Scientist: A phenylalanine on one of the target's helices sits among several binder side chains. The target is a DUF35 domain-containing protein from Pyrobaculum, and the binder is a 79-residue minibinder with four helices.

Target: MFILVARCTKCGSEFELSESCPNGHPPPYALRVKLRDCEVRDFERFALLPSFVQQLVLTSIEVGEAEGQLLPILLRLRDYGVVVCN

Starting binder: SDEIEKNFIKAWIKFLDDDNKAEELRNSFYDFMNYYFGPISPEELEEDPKIFVMGVQGMSKKSRKKVKKILLKSLKELN

Co-folded model of the target and the binder:
Amino acid sequence: MFILVARCTKCGSEFELSESCPNGHPPPYALRVKLRDCEVRDFERFALLPSFVQQLVLTSIEVGEAEGQLLPILLRLRDYGVVVCN
Amino acid sequence: SDEIEKNFIKAWIKFLDDDNKAEELRNSFYDFMNYYFGPISPEELEEDPKIFVMGVQGMSKKSRKKVKKILLKSLKELN
């Protein structure tokens, strides 16, 4: 599953998007994507992606986290059934 | 195309080095998504800059280095 969290750029605390930093730091915050039980399912279609996209997606699945700018790509890959999250 | 891919990669690398480069990254992202994944609406890319940034400060040092290494390798291969 893709889970969206905010991360404070001052202290690194993570919290829900509707909340603010528990240490009192004001926005703006970094958008972070948490990946839980994700895997590449359609290897054939995945292999047709640009090389850096393949590597960033695999790295994100391995570490369980992606930066917010990867989210539109991850959503497309999930919707197309190329990446599946349980 | 290679040029669209290169522009996006370069903009992302610049953003990893300087949070003030988010606008350039956003602009190149439209072209990249349209070419490789299909057109996206402005609402899909619309962010609230008062609340969220695409910030390198929110990344671990390890994650930032790993992402940058991937991007630099791909850029070298395209040149």

How do they meet?

Colleague: Every structure and outcome here is a computed prediction, with no measurement behind it. That phenylalanine is target F52, touched by binder E5, F8, I9, W12, F32, I70, L71 and S74. Binder helix 2 also covers target L49, P50, P72 and I73, while helix 3 reaches target L31, Q69 and R76. Both chains have an F52 and an L71. Each mutant is built on and compared with the reference, the best design so far.

Scientist: How does W12->F + I70->F compare with the starting binder?

Colleague: It probably underperforms it by a wide margin. Binder W12 in helix 1 rests against target F52, L56 and Q69, and I70 in helix 4 against target F52, Q55 and L56. The mutant cannot be placed reliably. Shrinking one side chain and enlarging the other may spoil their fit on this shared patch, but neither can be blamed alone.

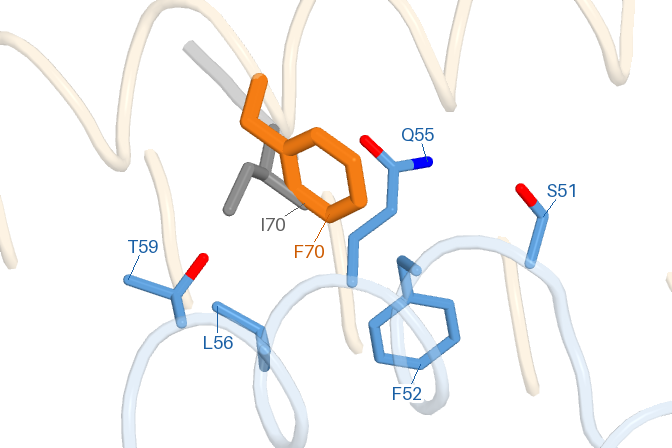
Binder I70->F laid onto the reference pose near target F52, Q55 and L56, with the old side chain gray, the new one orange and target residues blue. Each close-up shows one of several predicted models, with close polar atoms joined by dashes; the text follows the consensus of the predictions, so the two can differ.

Scientist: Does F32->Y weaken binding?

Colleague: Yes, predicted binding falls sharply. Binder F32 in helix 2 sits against target P50, F52 and V53, and with tyrosine no dependable pose emerges. The only addition is a hydroxyl, which presumably finds too little room or no hydrogen-bond partner in this nonpolar spot.

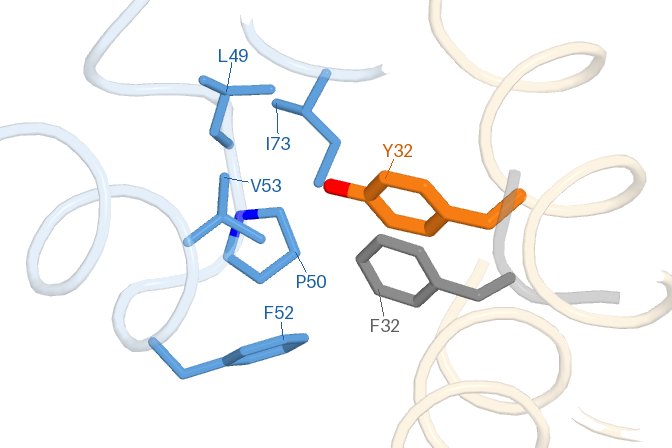
Binder F32->Y beside target L49, P50, F52, V53 and I73.

Scientist: Should I expect I9->F + L71->M to leave binding intact, or change it?

Colleague: Expect a large change for the worse. Binder I9 in helix 1 and L71 in helix 4 both touch target F52, whereas the mutant's placement is uncertain. Both replacements are hydrophobic, so shape seems to matter around that ring.

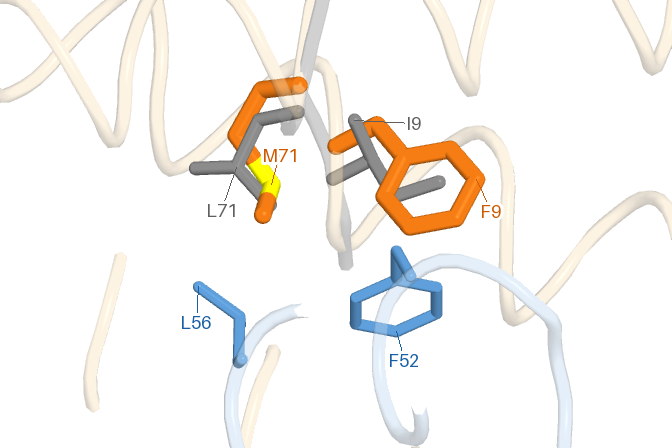
Binder I9->F + L71->M laid onto the reference pose, with target F52 and L56.

Scientist: What's the binding outcome of D2->N?

Colleague: A predicted improvement, and this mutant becomes the reference. The mutation removes a negative charge at the start of binder helix 1, where neither side chain keeps contact with the target. The pose shifts: binder D48 now meets target P72, binder I51 meets target L71 and P72, and binder V67 and I70 ease off target L56. The contacts don't reveal why this mutation moves it.

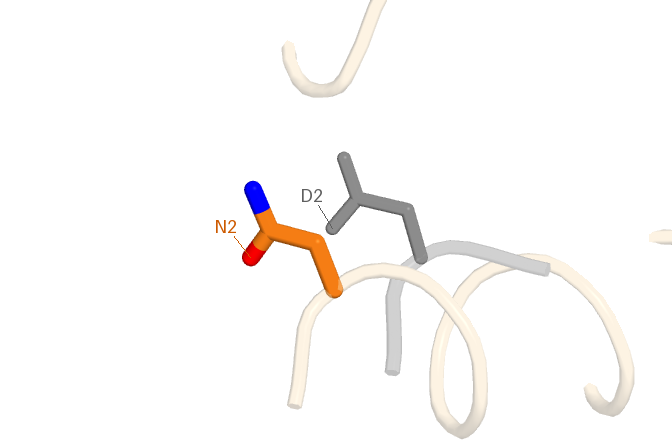
Binder D2->N, with no target residue close enough to draw.

Scientist: Can I order E5->I + M33->W without worrying about losing binding?

Colleague: No, binding is predicted to drop steeply. Binder E5 in helix 1 lies against target P50 and F52, and M33 in helix 2 against target P72 and I73. The mutant has no trustworthy pose. A rigid tryptophan may not fit where flexible methionine does, though the pair leaves the cause open.

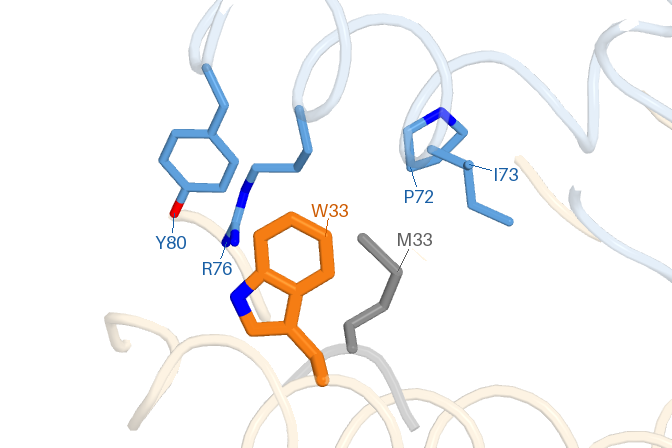
Binder M33->W laid onto the reference pose, with target P72, I73, R76 and Y80.

Scientist: How does F15->L + K21->A fare against the reference?

Colleague: It probably outperforms it, and both mutations are carried forward. Binder position 15 in helix 1 and position 21 in the following loop have no lasting target contact before or after. Elsewhere, the backbone of binder G38 gains a hydrogen bond to target R76, and binder E5 leaves target F52. The benefit may be indirect, perhaps through how the helices settle together.

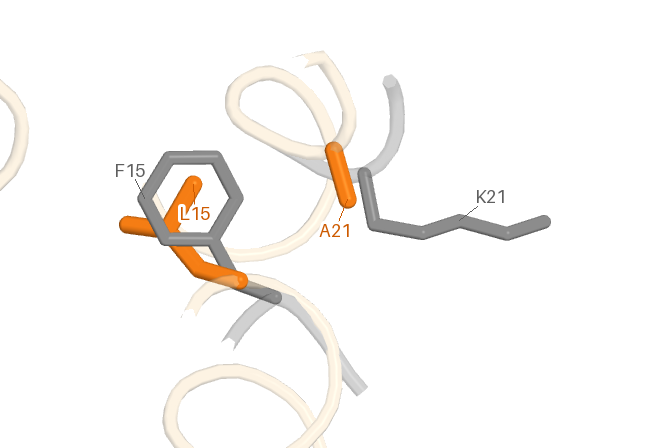
Binder F15->L + K21->A, with no target residue near enough to show.

Scientist: Does E43->D weaken binding?

Colleague: Yes, severely, in the prediction. Neither side chain at this helix 3 position steadily touches the target, yet binder F37 loses target I73 and binder G38 loses its hydrogen bond to target R76. Aspartate keeps the charge but is shorter and generally less comfortable in a helix, so it may disturb the neighbouring stretch of binder.

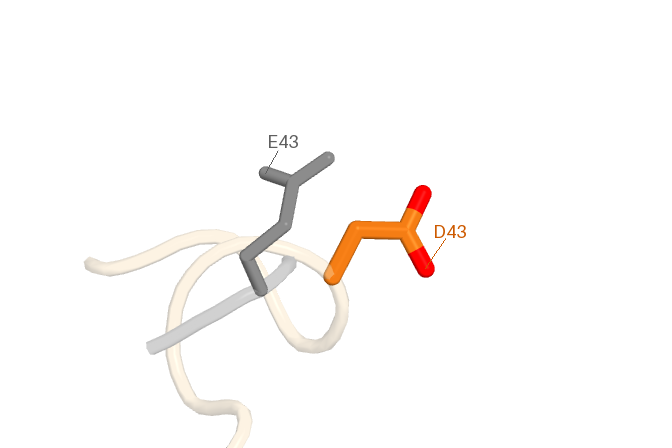
Binder E43->D, with the old binder laid onto the new pose and no target residue close enough to draw.

Scientist: Would N27->E + R64->K leave binding intact, or change it?

Colleague: The predicted change is for the worse. Binder positions 27 in helix 2 and 64 in helix 4 make no sustained contact with the target in either design, so the contacts don't explain this loss.

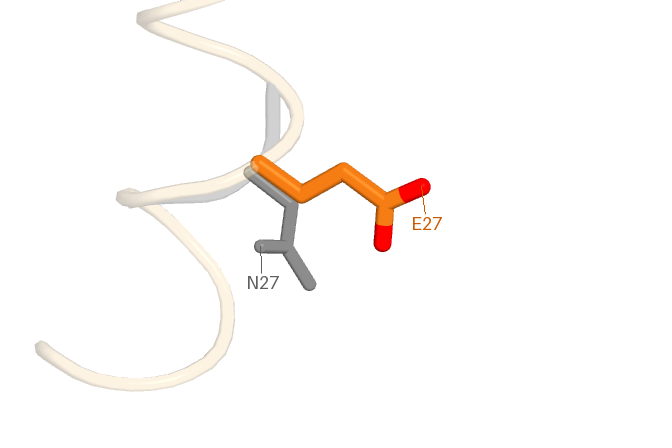
Binder N27->E, with no target residue within drawing range.

Scientist: What comes of P49->R + V67->L?

Colleague: An improvement in computed binding, giving a new reference. Binder V67 in helix 4 only grazes target L56 and Q69, while the longer leucine settles against L56. Position 49 in helix 3 has no steady contact either way. Binder D48 gains a salt bridge to target R76, and binder Y36 reaches target L49. Meanwhile binder F29 leaves target P72, and the F37 and G38 backbones lose their hydrogen bonds to target R76. Better hydrophobic reach could help, as could removing a proline from a helix, but their effects aren't separated.

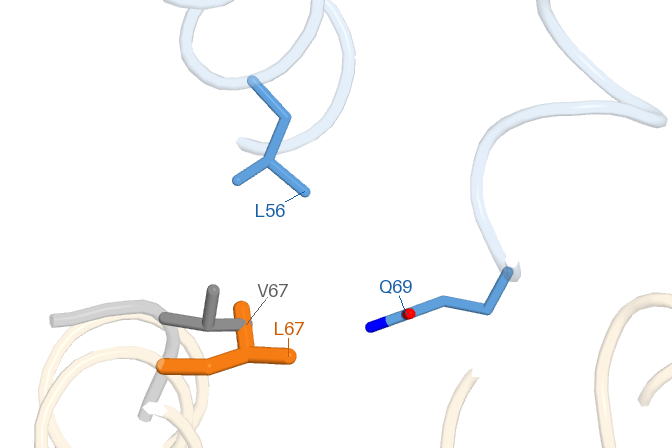
Binder V67->L beside target L56 and Q69.

Scientist: Can I order E44->S without losing binding?

Colleague: Yes, binding is expected to hold steady, and the reference keeps E44. This helix 3 glutamate forms a salt bridge with target R76 in the starting design, but in the reference it merely brushes that arginine, as does serine. There seems little to lose.

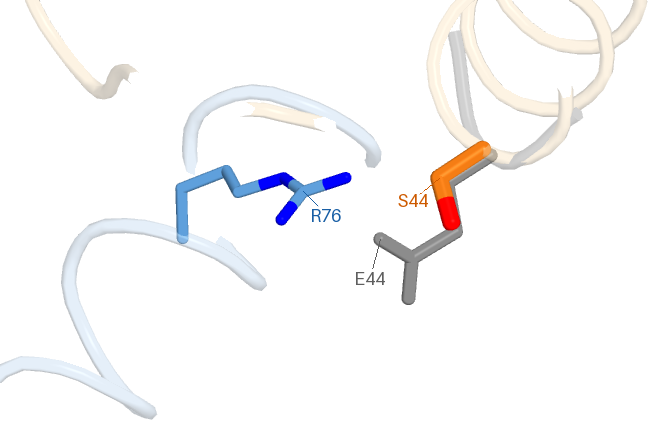
Binder E44->S beside target R76.

Scientist: How does F37->D + L71->V measure up?

Colleague: It probably falls far below the reference. Binder F37 in helix 2 nestles among target L49, I73, R76, L77 and Y80, with its backbone hydrogen-bonded to Y80, and binder L71 touches target F52. The mutant finds no reliable pose. Putting a charge into that largely hydrophobic pocket is plausibly costly even with an arginine nearby, though the shorter valine may contribute.

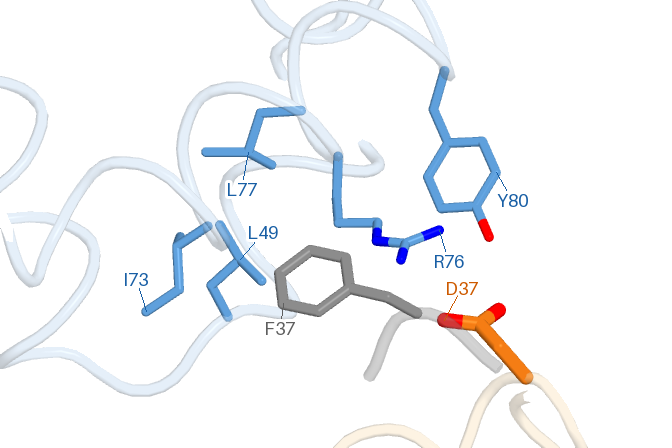
Binder F37->D laid onto the reference pose, with target L49, I73, R76, L77 and Y80.

Scientist: Does F32->H weaken binding?

Colleague: Yes, the modelled loss is large. Binder F32 rests on target P50 and V53 in the reference, and the histidine mutant cannot be positioned with confidence. Tyrosine is larger than phenylalanine and histidine smaller, but both add polarity, which suggests this spot prefers a nonpolar ring.

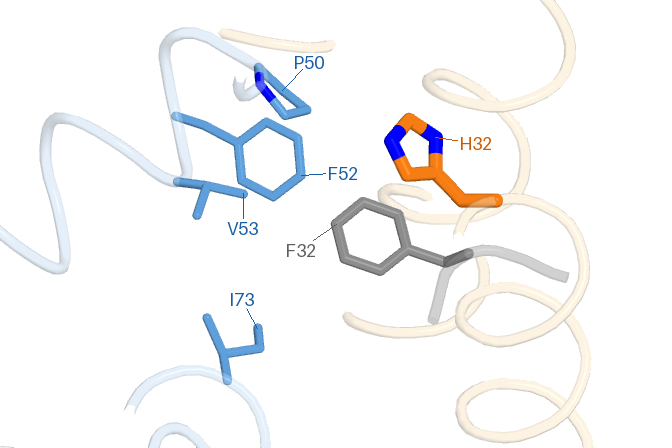
Binder F32->H laid onto the reference pose, with target P50, F52, V53 and I73.

Scientist: Should I expect E5->V to preserve binding, or alter it?

Colleague: Expect it to stay intact, with the reference unchanged. Valine at this helix 1 position touches target P50 just as glutamate does, although binder W12 loses target L56. The contact with proline apparently depends on side-chain carbons more than on charge.

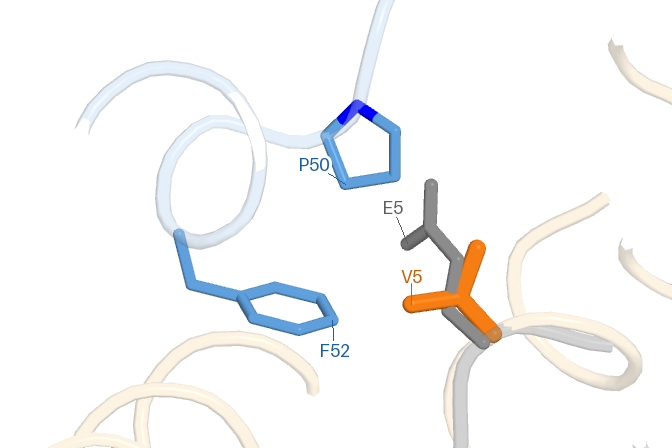
Binder E5->V beside target P50 and F52.

Scientist: What's the outcome of E44->F + F52->L?

Colleague: A large predicted reduction. Both positions lie in binder helix 3. Residue 44 still only skims target R76, leucine at 52 still meets target Q69, and binder M54 gains target L31, so the contacts offer little explanation. An exposed phenylalanine at 44 or the missing ring at 52 might be responsible.

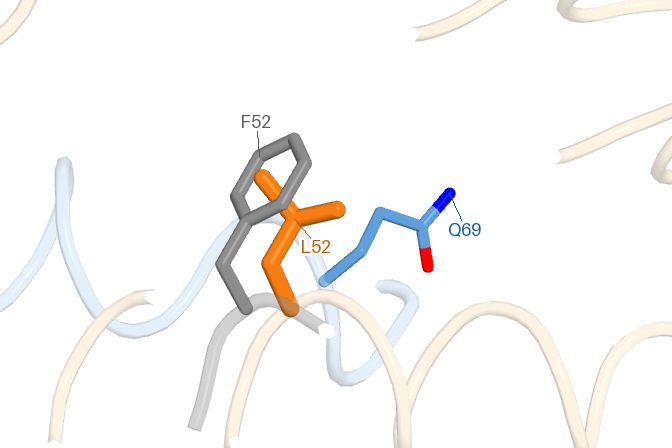
Binder F52->L beside target Q69.

Scientist: Is D17->E + R49->P safe to order?

Colleague: No, binding is expected to drop. Binder positions 17 in helix 1 and 49 in helix 3 remain without steady target contacts, while binder F29 regains target P72 and binder E44 its salt bridge to target R76. Restoring proline may strain the helix, which would fit the earlier gain on its removal, but a second mutation is present both times.

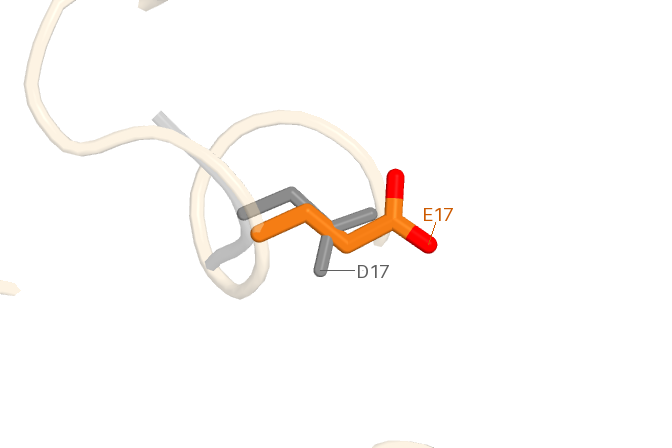
Binder D17->E, with no target residue close enough to show.

Scientist: How does W12->N + I51->Y compare with the reference?

Colleague: It probably underperforms it. Binder W12 spans target F52, L56 and Q69, whereas asparagine scarcely reaches Q69. In helix 3, binder I51 touches target L71 and P72, and tyrosine keeps only L71, although binder F29 picks up P72. Lost hydrophobic coverage at either position is a reasonable explanation.

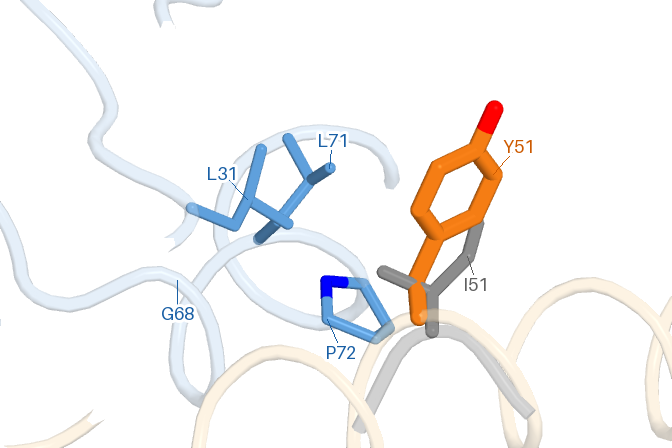
Binder I51->Y beside target L31, G68, L71 and P72.

Scientist: Does G55->L + I70->Y weaken binding?

Colleague: Yes, it is predicted to weaken it greatly. Binder G55 in helix 3 hardly touches target G68 and Q69, while leucine presses on both and on target L31 and L71. Binder I70 only grazes target Q55, while tyrosine lies against target F52, Q55 and L56 and hydrogen-bonds to Q55 and the F52 backbone. Binder I51 loses target L71. Despite the added contacts, the extra bulk may crowd the interface.

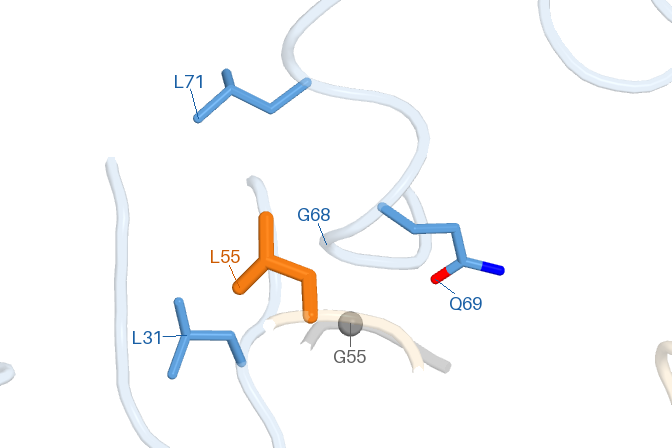
Binder G55->L beside target L31, G68, Q69 and L71.

Scientist: Would I51->M + G55->Q leave binding as it is, or change it?

Colleague: Expect a change for the worse. Methionine at binder 51 keeps target L71 but loses P72. Glutamine at binder 55 meets target L31, G68 and Q69 and hydrogen-bonds to the L31 backbone. Target R76 gains contact with binder M33 and a salt bridge with E44, while binder Y36 loses target L49. Glycine may allow a closer approach than either replacement, though it is never changed alone.

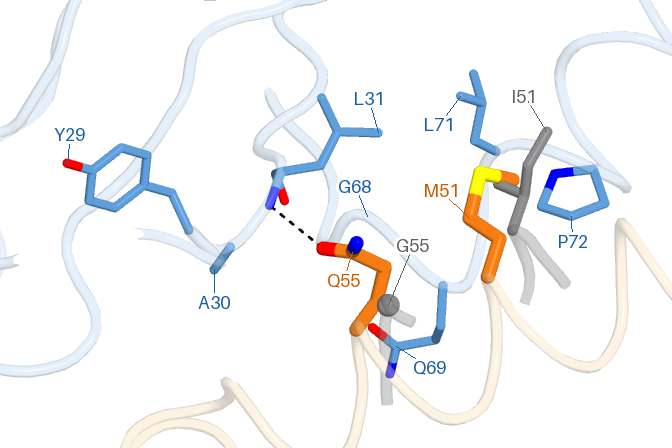
Binder I51->M + G55->Q near target L31, G68, Q69, L71 and P72.

Scientist: What happens to binding with F52->W + L71->Y?

Colleague: A steep reduction is predicted. Tryptophan at binder 52 keeps target Q69, adds a hydrogen bond to its backbone and reaches target P72. Tyrosine at binder 71 keeps target F52 and adds L56, which binder W12 loses. The larger rings may displace existing packing, but the contacts don't clearly account for so large a loss.

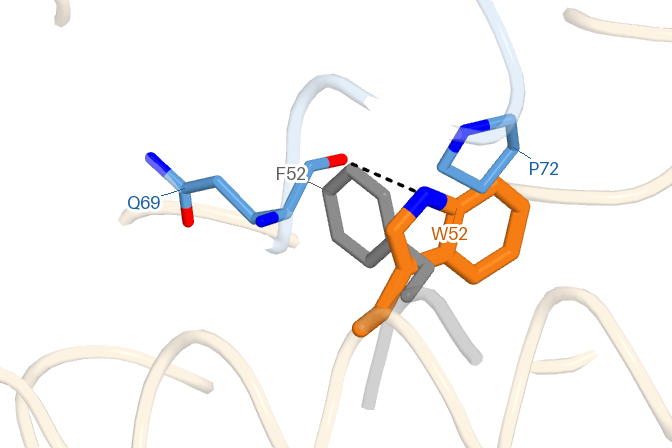
Binder F52->W beside target Q69 and P72.

Scientist: Which design comes out best overall?

Colleague: The one carrying D2->N + F15->L + K21->A + P49->R + V67->L. It is predicted to be far better than the start, and its interface is modelled with confidence.

Final binder: SNEIEKNFIKAWIKLLDDDNAAEELRNSFYDFMNYYFGPISPEELEEDRKIFVMGVQGMSKKSRKKLKKILLKSLKELN

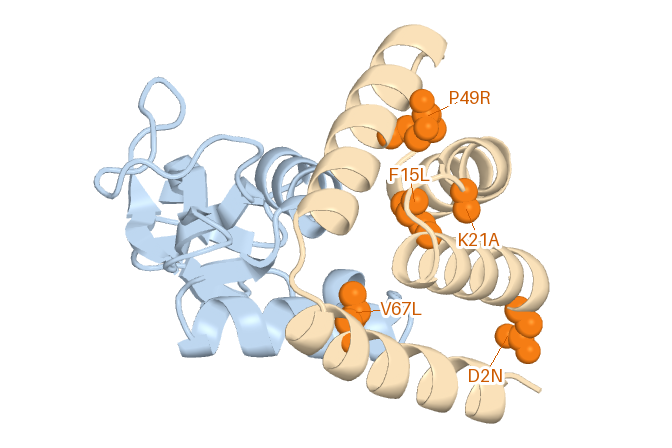
The final complex, with the target pale blue, the binder pale orange and side chains that differ from the start as orange spheres.

Scientist: So what does this target want from a binder?

Colleague: The predictions favor closely fitted hydrophobic side chains. The clearest case is binder F32 on target P50 and V53, where both more polar rings fare badly. Paired mutations suggest also keeping binder F37 in the pocket of target L49, I73, L77 and Y80, binder I9, W12 and L71 around target F52, and binder I51 on target L71 and P72. The best design also places leucine at binder 67 against target L56, phenylalanine at binder 52 against target Q69, and the negative charge of binder D48 against target R76.

Binder positions 5 and 44 tolerate valine and serine, respectively. The predictions argue against polarity at binder 32 and, less directly, against charge at 37 or added bulk at 55, 70 and 71, even when it brings new hydrogen bonds. They also favor care outside the interface: most retained mutations make no steady target contact, and a change as modest as E43->D carries a large predicted cost.